Engineer: The surface this nanobody covers is mostly helical, with hydrophobic side chains among charged and polar ones. It belongs to a DUF721 domain-containing protein from Thermotogales.

The target sequence is: MLTLKNAIKELSRTNSFFQKVYFLSILSEKSQEIFGQIIAKHIKFIEYKEGTLSIECDDCIWASEIRKMSRQIKKRIYNIVQIKVDKIIVSC

The starting nanobody is: QVQLVESGGGLVQAGGSLRLSCAASGFTFSSYVMAWYRQAPGKEREWVAAIISGSSETKYADSVKGRFTISRDNAKNTVYLQMNSLKPEDTAVYYCYVFVPRDYWGQGTQVTVSA

In silico complex, binder last:
């Protein structure tokens, strides 16, 4: 945990593969803070590439709620984990 | 400032009914999912029911399906939980919840179901 996570964090500064791995792990760790208690239980983070965050959701009703709040969610991600997200894609 | 205030809890015999209310203020009520959670002594807080914004679908935990009904009155900024066929296992503090975009909880209202 301490050594591996820190190594991935340092590599993520200069390597896009480790950036993806690091960002997805942080997003998963903070998902309840970002999405709230309900929606966080219905999502998986699939991919982060070039500012686009891809989310899989197990219920299209919750996916619709995420899409309605996408601007607020992008802002909250930046405030909580300092990851810039330009676009959120949600599949269900 | 977001506020959630629950009411309607009390003591009731098994098989009876109660209706909980949650008065909400400080946000655009109709635009957000509202939910009820409960916490029994010595247990983790658990989700009970949710009512979706917009086209107003409802979701329920398996343990309460068919017995509890969540509803909302957007004109009164109030969400309700109608609890029928109550069981001793339903004894808990019931909390109103909203995410705007941070968690807000009410103070809770005690429901006690005697055998």
């Amino acid at each position: 945990m301490l050594t591996l996570k820190n190594a991935i964090k340092e590599l993520s500064r200069t390597n896009s593969f480790f950036q993806k791995v690091y960002f997805l792990s942080i997003l998963s760790e903070k998902s309840q803070e970002i999405f709230g208690q309900i929606i966080a239980k219905h999502i998986k983070f699939i991919e982060y590439k070039e500012g686009t965050l891809s989310i899989e959701c197990d219920d299209c009703i919750w996916a619709s709620e995420i899409r309605k709040m996408s601007r607020q969610i992008k802002k909250r991600i930046y405030n909580i984990v300092q990851i810039k997200v330009d676009k959120i894609i949600v599949s269900c | 400032q977001v506020q959630l205030v629950e009411s309607g809890g009390g003591l009731v015999q098994a098989g009876g009914s109660l209706r909980l209310s949650c008065a909400a203020s400080g946000f655009t009520f109709s635009s957000y999912v509202m939910a009820w959670y409960r916490q029994a002594p010595g247990k983790e807080r658990e989700w009970v029911a949710a009512i979706i914004s917009g086209s107003s679908e409802t979701k329920y935990a398996d343990s309460v399906k068919g017995r509890f009904t969540i509803s909302r009155d957007n004109a009164k900024n109030t969400v309700y939980l109608q609890m029928n066929s109550l069981k001793p296992e339903d004894t808990a503090v019931y909390y109103c919840y909203v995410f705007v975009p941070r968690d807000y909880w009410g103070q809770g209202t005690q429901v006690t179901v005697s055998a």

How does it sit?

Analyst: Every structure and outcome here is computed, with no experimental confirmation. Numbering is sequential along each chain, not by an antibody scheme. The binder's CDR1 and CDR2 face the target's Ile61, Trp62 and Glu65, while CDR3 lies against target residues Ile34 to Ile38 and reaches Arg76.

Engineer: What does p.Ile52Val do in CDR2?

Analyst: It gives a predicted gain and becomes the incumbent, the best design so far. Ile52 rests against the target's Ile61, Trp62 and Glu65. Valine keeps only Glu65, but the binder's Ala50 now meets Trp62, so the shorter side chain may let this face settle closer.

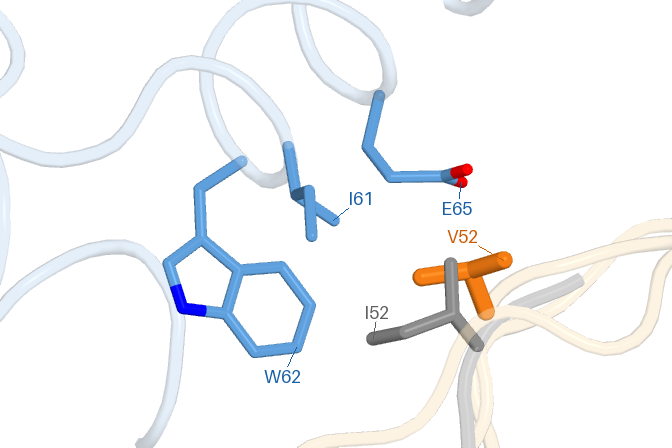
p.Ile52Val near target Ile61, Trp62 and Glu65, with the old side chain gray, the new one orange and target residues blue. Throughout, dashed lines are the polar contacts of just the one model drawn; the text follows the consensus of the predictions, so the two can differ.

Engineer: And p.Phe99Leu, in CDR3?

Analyst: A large predicted loss. Phe99 lies against the target's Ile34, Phe35 and Gly36, and with leucine the binder has no reliable placement. Leucine is hydrophobic too, but may lack the broad, flat face this patch needs.

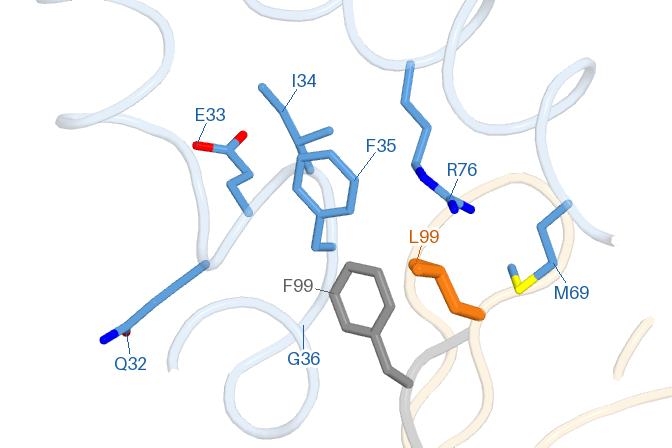
p.Phe99Leu beside target Ile34, Phe35 and Gly36.

Engineer: What about p.Phe99Val?

Analyst: That is predicted to be severely damaging, again leaving the pose uncertain. Short, branched valine probably cannot span the three target residues that the ring covers.

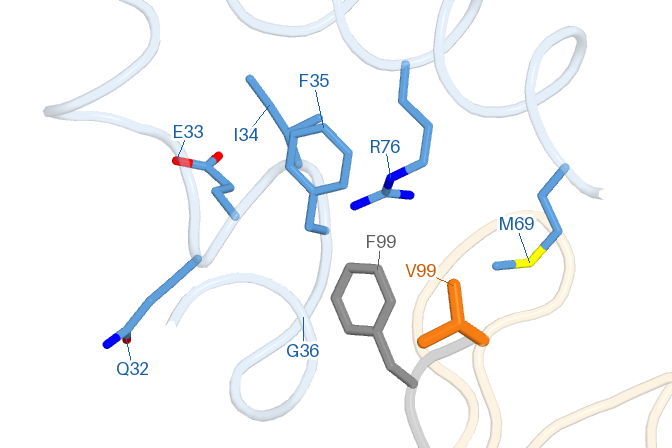
p.Phe99Val with target Ile34, Phe35 and Gly36 nearby.

Engineer: How does p.Tyr32Phe fare in CDR1?

Analyst: It brings a predicted loss. Tyr32 leans on the target's Met69 and hydrogen-bonds to Gln72, whereas phenylalanine holds no lasting contact. The hydroxyl may help position a ring here.

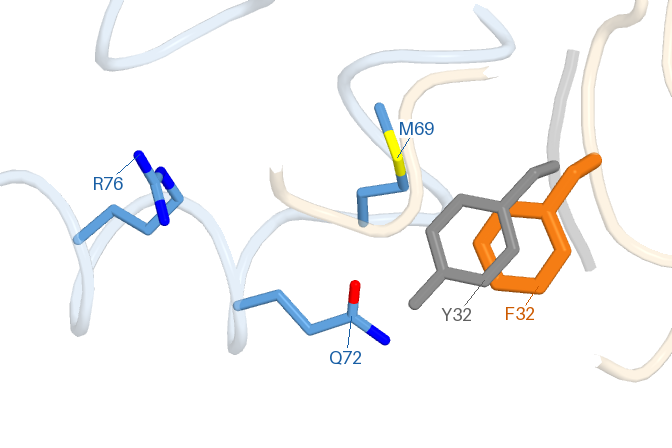
p.Tyr32Phe near target Met69, Gln72 and Arg76.

Engineer: What happens with p.Val52Arg?

Analyst: It is predicted to be tolerated, with no real change, so valine stays. The binder shifts, and Arg52 meets the target's Ile61 instead of Glu65. Binder Ser31 gains a backbone hydrogen bond to Lys68, Val33 reaches Ile61 and Tyr97 reaches Trp62. In exchange, Ala50 and Lys59 leave Trp62, and Ser53 loses its bond to Glu65. The changes seem to cancel.

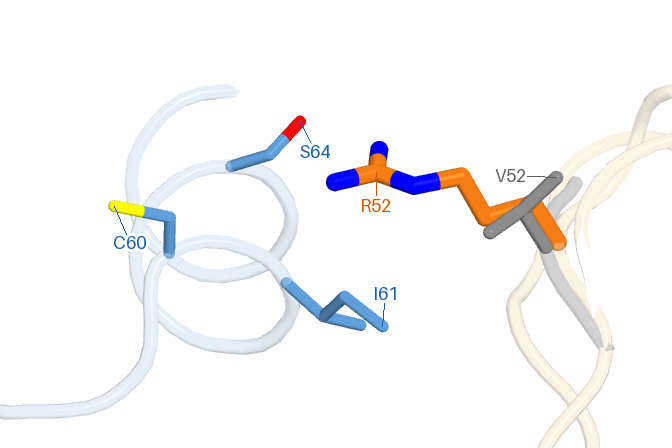
p.Val52Arg near target Cys60, Ile61 and Ser64, with the old binder overlaid on the new pose.

Engineer: And its neighbor, with p.Ser53Leu?

Analyst: The predicted loss is large. Ser53 hydrogen-bonds to the target's Glu65, and the leucine design finds no convincing pose. A bulky hydrocarbon cannot replace a hydroxyl as a partner for that carboxylate, which may be why.

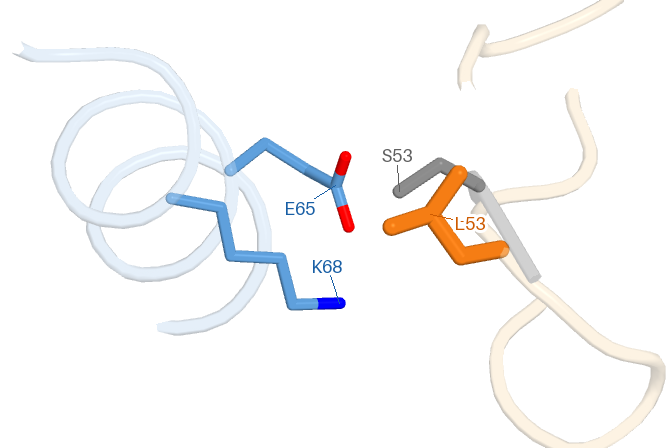
p.Ser53Leu overlaid on the earlier pose, near target Glu65 and Lys68.

Engineer: What does p.Phe99Met give?

Analyst: Another heavy predicted loss, with no dependable pose. Methionine has length, but its flexible chain seems a poor substitute for a rigid ring against target Ile34 to Gly36.

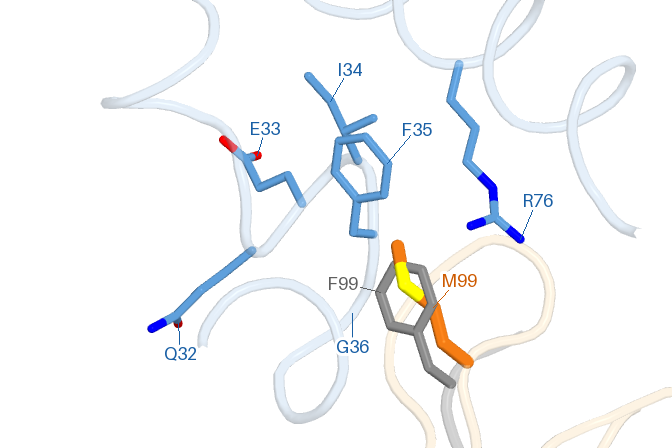
p.Phe99Met alongside target Ile34, Phe35 and Gly36.

Engineer: How about p.Ala35Val + p.Ser53Thr + p.Tyr97Arg, one in each CDR?

Analyst: Together they are predicted to be very damaging. In the incumbent, Ala35 grazes the target's Ile38, Ser53 bonds to Glu65, and Tyr97 lies against Gln37 and Ile38 while hydrogen-bonding to the Gln37 backbone. The new design has no clear placement. A charge beside Ile38 could be unfavorable, but no single replacement can be blamed.

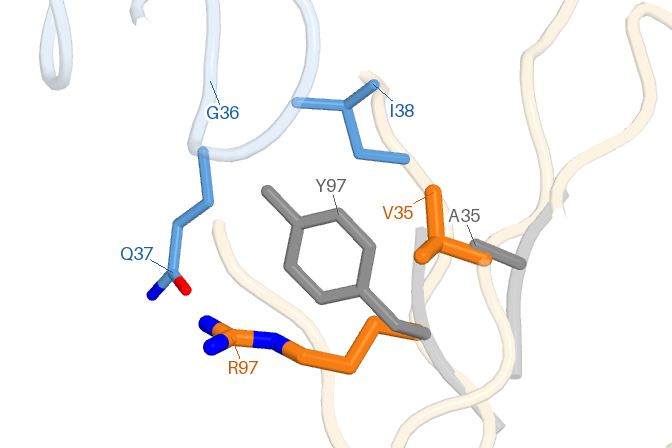
p.Tyr97Arg and p.Ala35Val overlaid on the earlier pose, near target Gly36, Gln37 and Ile38.

Engineer: And p.Tyr32Ala + p.Pro101Ser + p.Asp103Glu, in CDR1 and CDR3?

Analyst: The set is predicted to be tolerated, about level with the incumbent, which stays. Ala32 gives up the target's Met69 and Gln72. Ser101 brushes Arg76, as proline does, and also Glu33. Glu103 keeps the hydrogen bond to Gln37, though neither it nor binder Tyr97 still packs there. The contacts do not explain why losing Tyr32 costs so little in this combination.

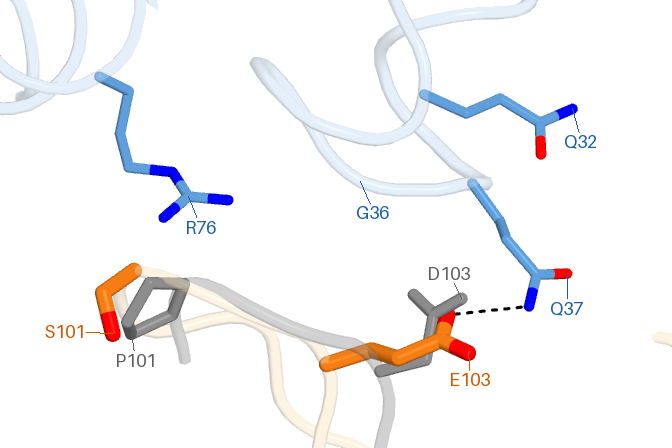
p.Asp103Glu and p.Pro101Ser near target Gln37 and Arg76.

Engineer: What comes of p.Phe99Leu + p.Pro101Arg?

Analyst: A large predicted loss, and the pose is unresolved. The ring on target Ile34 to Gly36 is gone, and a positive charge replaces the proline beside the target's Arg76. Leucine alone is already very damaging, so the arginine's effect is unclear.

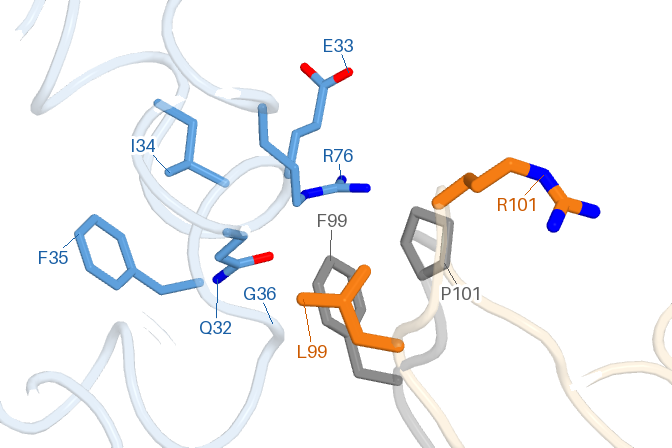
p.Phe99Leu and p.Pro101Arg near target Ile34, Phe35, Gly36 and Arg76.

Engineer: What about p.Tyr97Met + p.Asp103Gln, both in CDR3?

Analyst: This pair is predicted to be strongly damaging. Both original residues hydrogen-bond to the target's Gln37, and without them no trustworthy pose emerges. Methionine has neither the ring nor the hydroxyl of tyrosine, a plausible cause, though the two replacements are not separated.

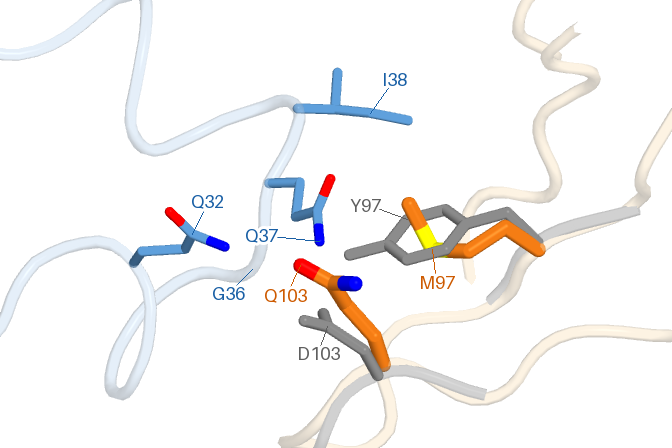
p.Asp103Gln and p.Tyr97Met overlaid on the earlier pose, near target Gln37 and Ile38.

Engineer: How does p.Val33Ile + p.Val52Ala do, in CDR1 and CDR2?

Analyst: It is predicted to be advantageous and becomes the incumbent. Ile33 keeps valine's contacts with the target's Trp62 and Glu65 and adds Ile39. Ala52 still touches Glu65, and binder Ser53 gains a backbone hydrogen bond to it. Growing one side chain while shrinking the other may improve the fit, but the credit belongs to the pair.

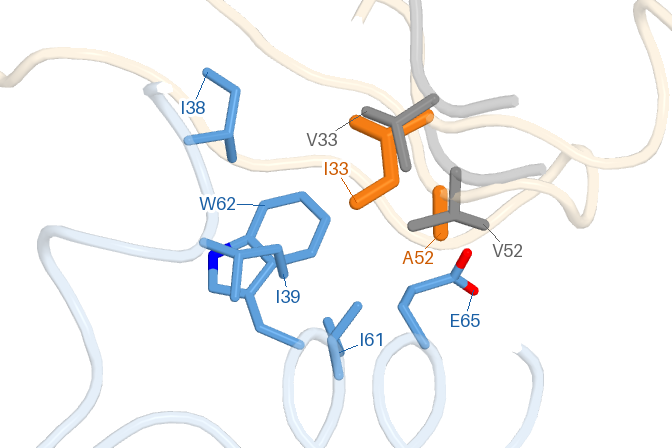
p.Val33Ile and p.Val52Ala near target Ile39, Trp62 and Glu65.

Engineer: What does p.Tyr32Phe do on this background?

Analyst: Here the predicted loss is large. Tyr32 rests on the target's Met69, which phenylalanine only skims. This incumbent shows no steady bond from Tyr32 to Gln72, so the contacts do not fully explain the size of the drop.

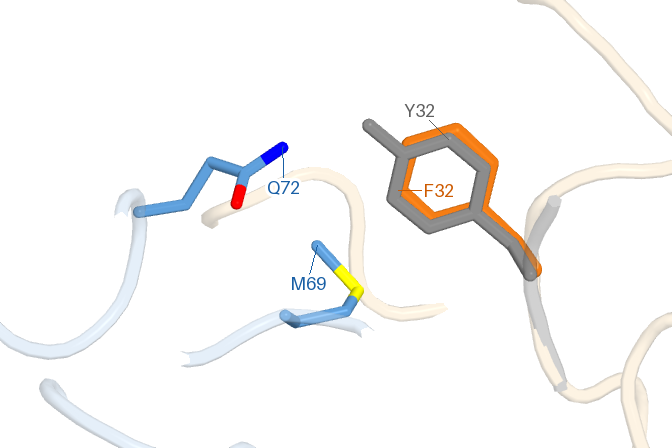
p.Tyr32Phe beside target Met69 and Gln72.

Engineer: And p.Ala35Phe + p.Ala52Trp + p.Tyr97Leu?

Analyst: They are predicted to be severely damaging, with no credible pose. Large rings replace alanines that sit against the target's Ile38 and Glu65, and leucine cannot make tyrosine's hydrogen bond to the Gln37 backbone. Crowding, the missing bond or both could be responsible.

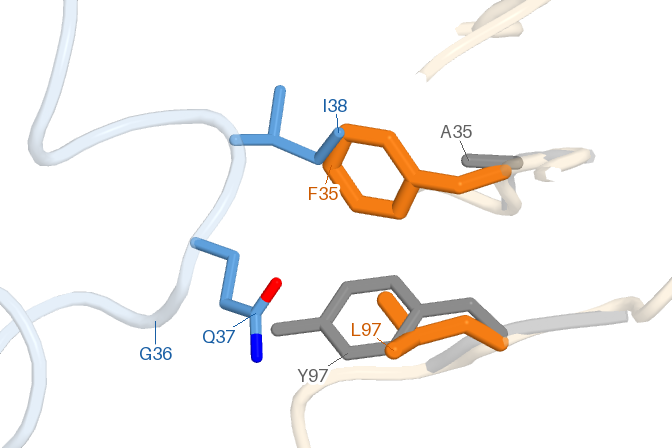
p.Tyr97Leu and p.Ala35Phe overlaid on the earlier pose, near target Gly36, Gln37 and Ile38.

Engineer: How does p.Phe99Met fare in this incumbent?

Analyst: It is again a large predicted loss. Phe99 now touches the target's Arg76 as well as Ile34 to Gly36, and methionine leaves the placement uncertain. The improved fit elsewhere apparently cannot make up for the ring.

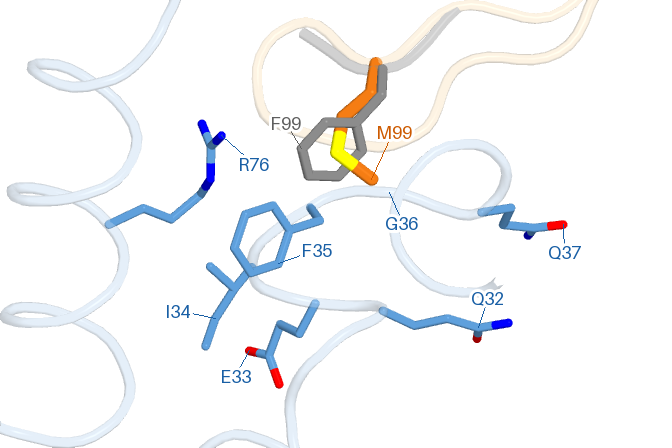
p.Phe99Met overlaid on the earlier pose, near target Ile34, Phe35, Gly36 and Arg76.

Engineer: What about p.Ser56Gly, in CDR2?

Analyst: That yields a predicted gain and is carried forward. Neither residue makes a lasting contact with the target, so contacts offer no explanation. Glycine allows more backbone conformations and might ease the loop's turn.

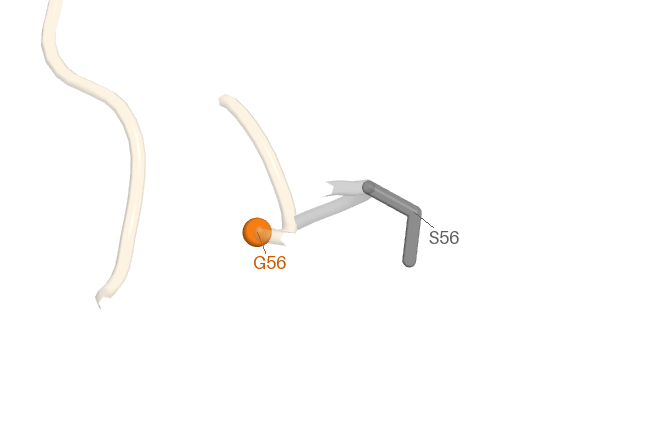
p.Ser56Gly, with the old binder overlaid on the new pose and no target residue close enough to draw.

Engineer: What happens with p.Ser53Thr + p.Tyr97Ile + p.Pro101Glu?

Analyst: A large predicted loss. Thr53 keeps serine's side-chain hydrogen bonds to the target's Glu65 and Lys68, but not the backbone bond to Glu65. Ile97 retains Ile38 and loses Gln37, while Glu101 lacks proline's backbone bond to Arg76. Elsewhere, binder Asp103 loses its bond to Gln37, Ile33 leaves Trp62 and Tyr37 leaves Ile38. New packing on target Ile38, Asp59 and Ile61 apparently does not compensate. The weakened hold on Gln37 is one possible cause among several.

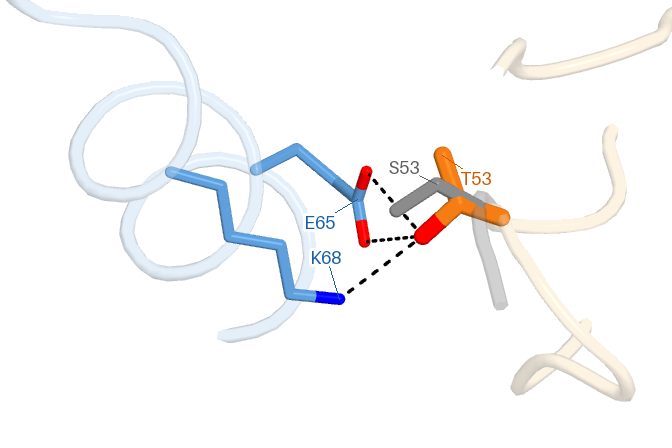
p.Ser53Thr beside target Glu65 and Lys68.

Engineer: And p.Ala35Val + p.Tyr97Gln?

Analyst: This design is predicted to be very damaging and has no settled pose. Both original residues touch the target's Ile38. Valine may crowd it, while glutamine can hydrogen-bond but lacks tyrosine's reach and aromatic surface. Either could account for the result.

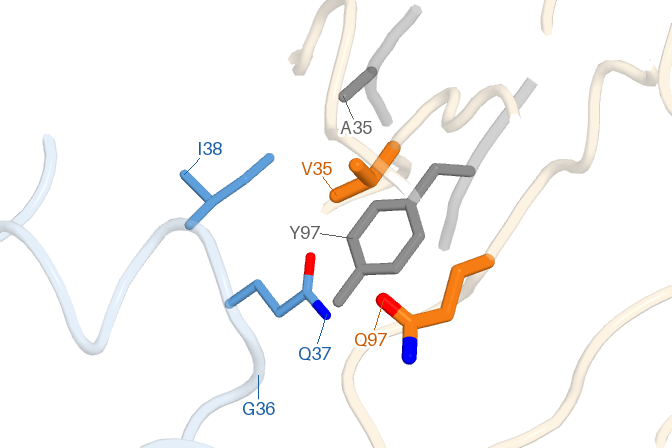
p.Tyr97Gln and p.Ala35Val overlaid on the earlier pose, near target Gln37 and Ile38.

Engineer: How about p.Glu57Ala + p.Pro101Asp + p.Asp103Thr, in CDR2 and CDR3?

Analyst: The combination gives a predicted gain and becomes the incumbent. Ala57 stays against the target's Ile61 without glutamate's charge. Asp101 and Thr103 only brush Arg76 and Gln37, giving up their predecessors' hydrogen bonds. However, binder Val100 now makes a backbone bond to Arg76, and framework Trp47 meets Ile38. Asp101 may also complement the charge of Arg76, although no salt bridge appears and no replacement is isolated.

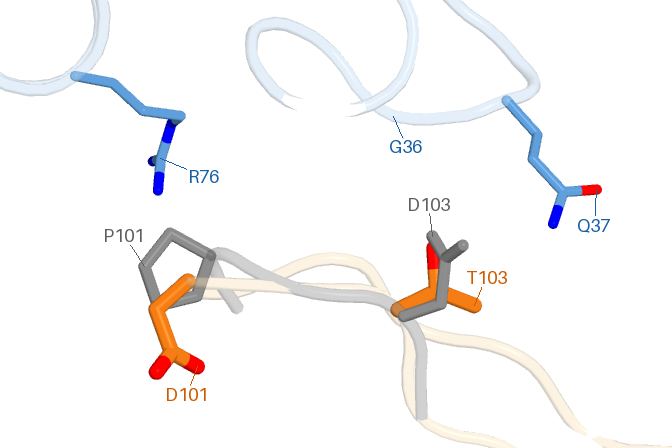
p.Pro101Asp and p.Asp103Thr near target Gly36, Gln37 and Arg76.

Engineer: Which design is best overall?

Analyst: That one, with a large predicted gain over the start and a confidently modelled interface. It carries p.Val33Ile + p.Ile52Ala + p.Ser56Gly + p.Glu57Ala + p.Pro101Asp + p.Asp103Thr.

Its sequence is: QVQLVESGGGLVQAGGSLRLSCAASGFTFSSYIMAWYRQAPGKEREWVAAIASGSGATKYADSVKGRFTISRDNAKNTVYLQMNSLKPEDTAVYYCYVFVDRTYWGQGTQVTVSA

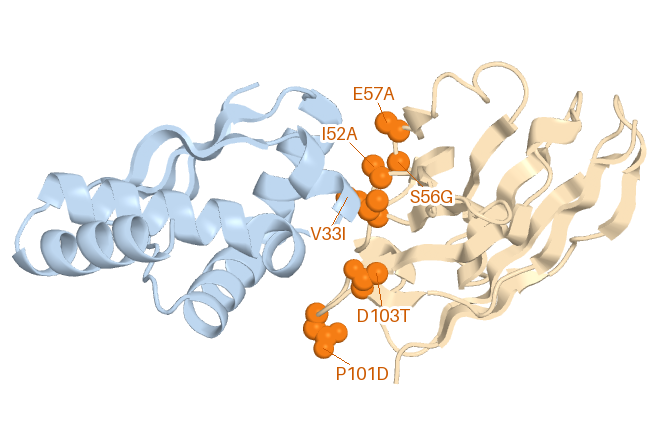
The whole final complex, with the target pale blue, the binder pale orange and side chains that differ from the start as orange spheres.

Engineer: So what does this target want from a binder?

Analyst: The predictions favor aromatic anchors in CDR3. Phe99 covers target Glu33 to Gly36 and touches Arg76, and leucine, valine and methionine each bring a large predicted loss there. Tyr97 packs against Gln37 and Ile38 and bonds to the Gln37 backbone. Every design replacing it fares far worse, though always alongside other replacements.

Against the target's Ile61, Trp62 and Glu65, they favor a close fit: hydrophobic Ile33, small side chains at binder positions 50, 52 and 57, and Ser53 hydrogen-bonding to Glu65 and Lys68. Binder Lys59 adds a salt bridge to target Asp59, Tyr32 rests on Met69, and framework Trp47 and Trp105 meet Ile38 and Gln37. Glycine is favored at binder position 56, while 101 and 103 accept some polar alternatives.

The predictions argue against removing either CDR3 ring, putting leucine at 53 or phenylalanine at 32 and, less certainly, enlarging Ala35 beside the target's Ile38.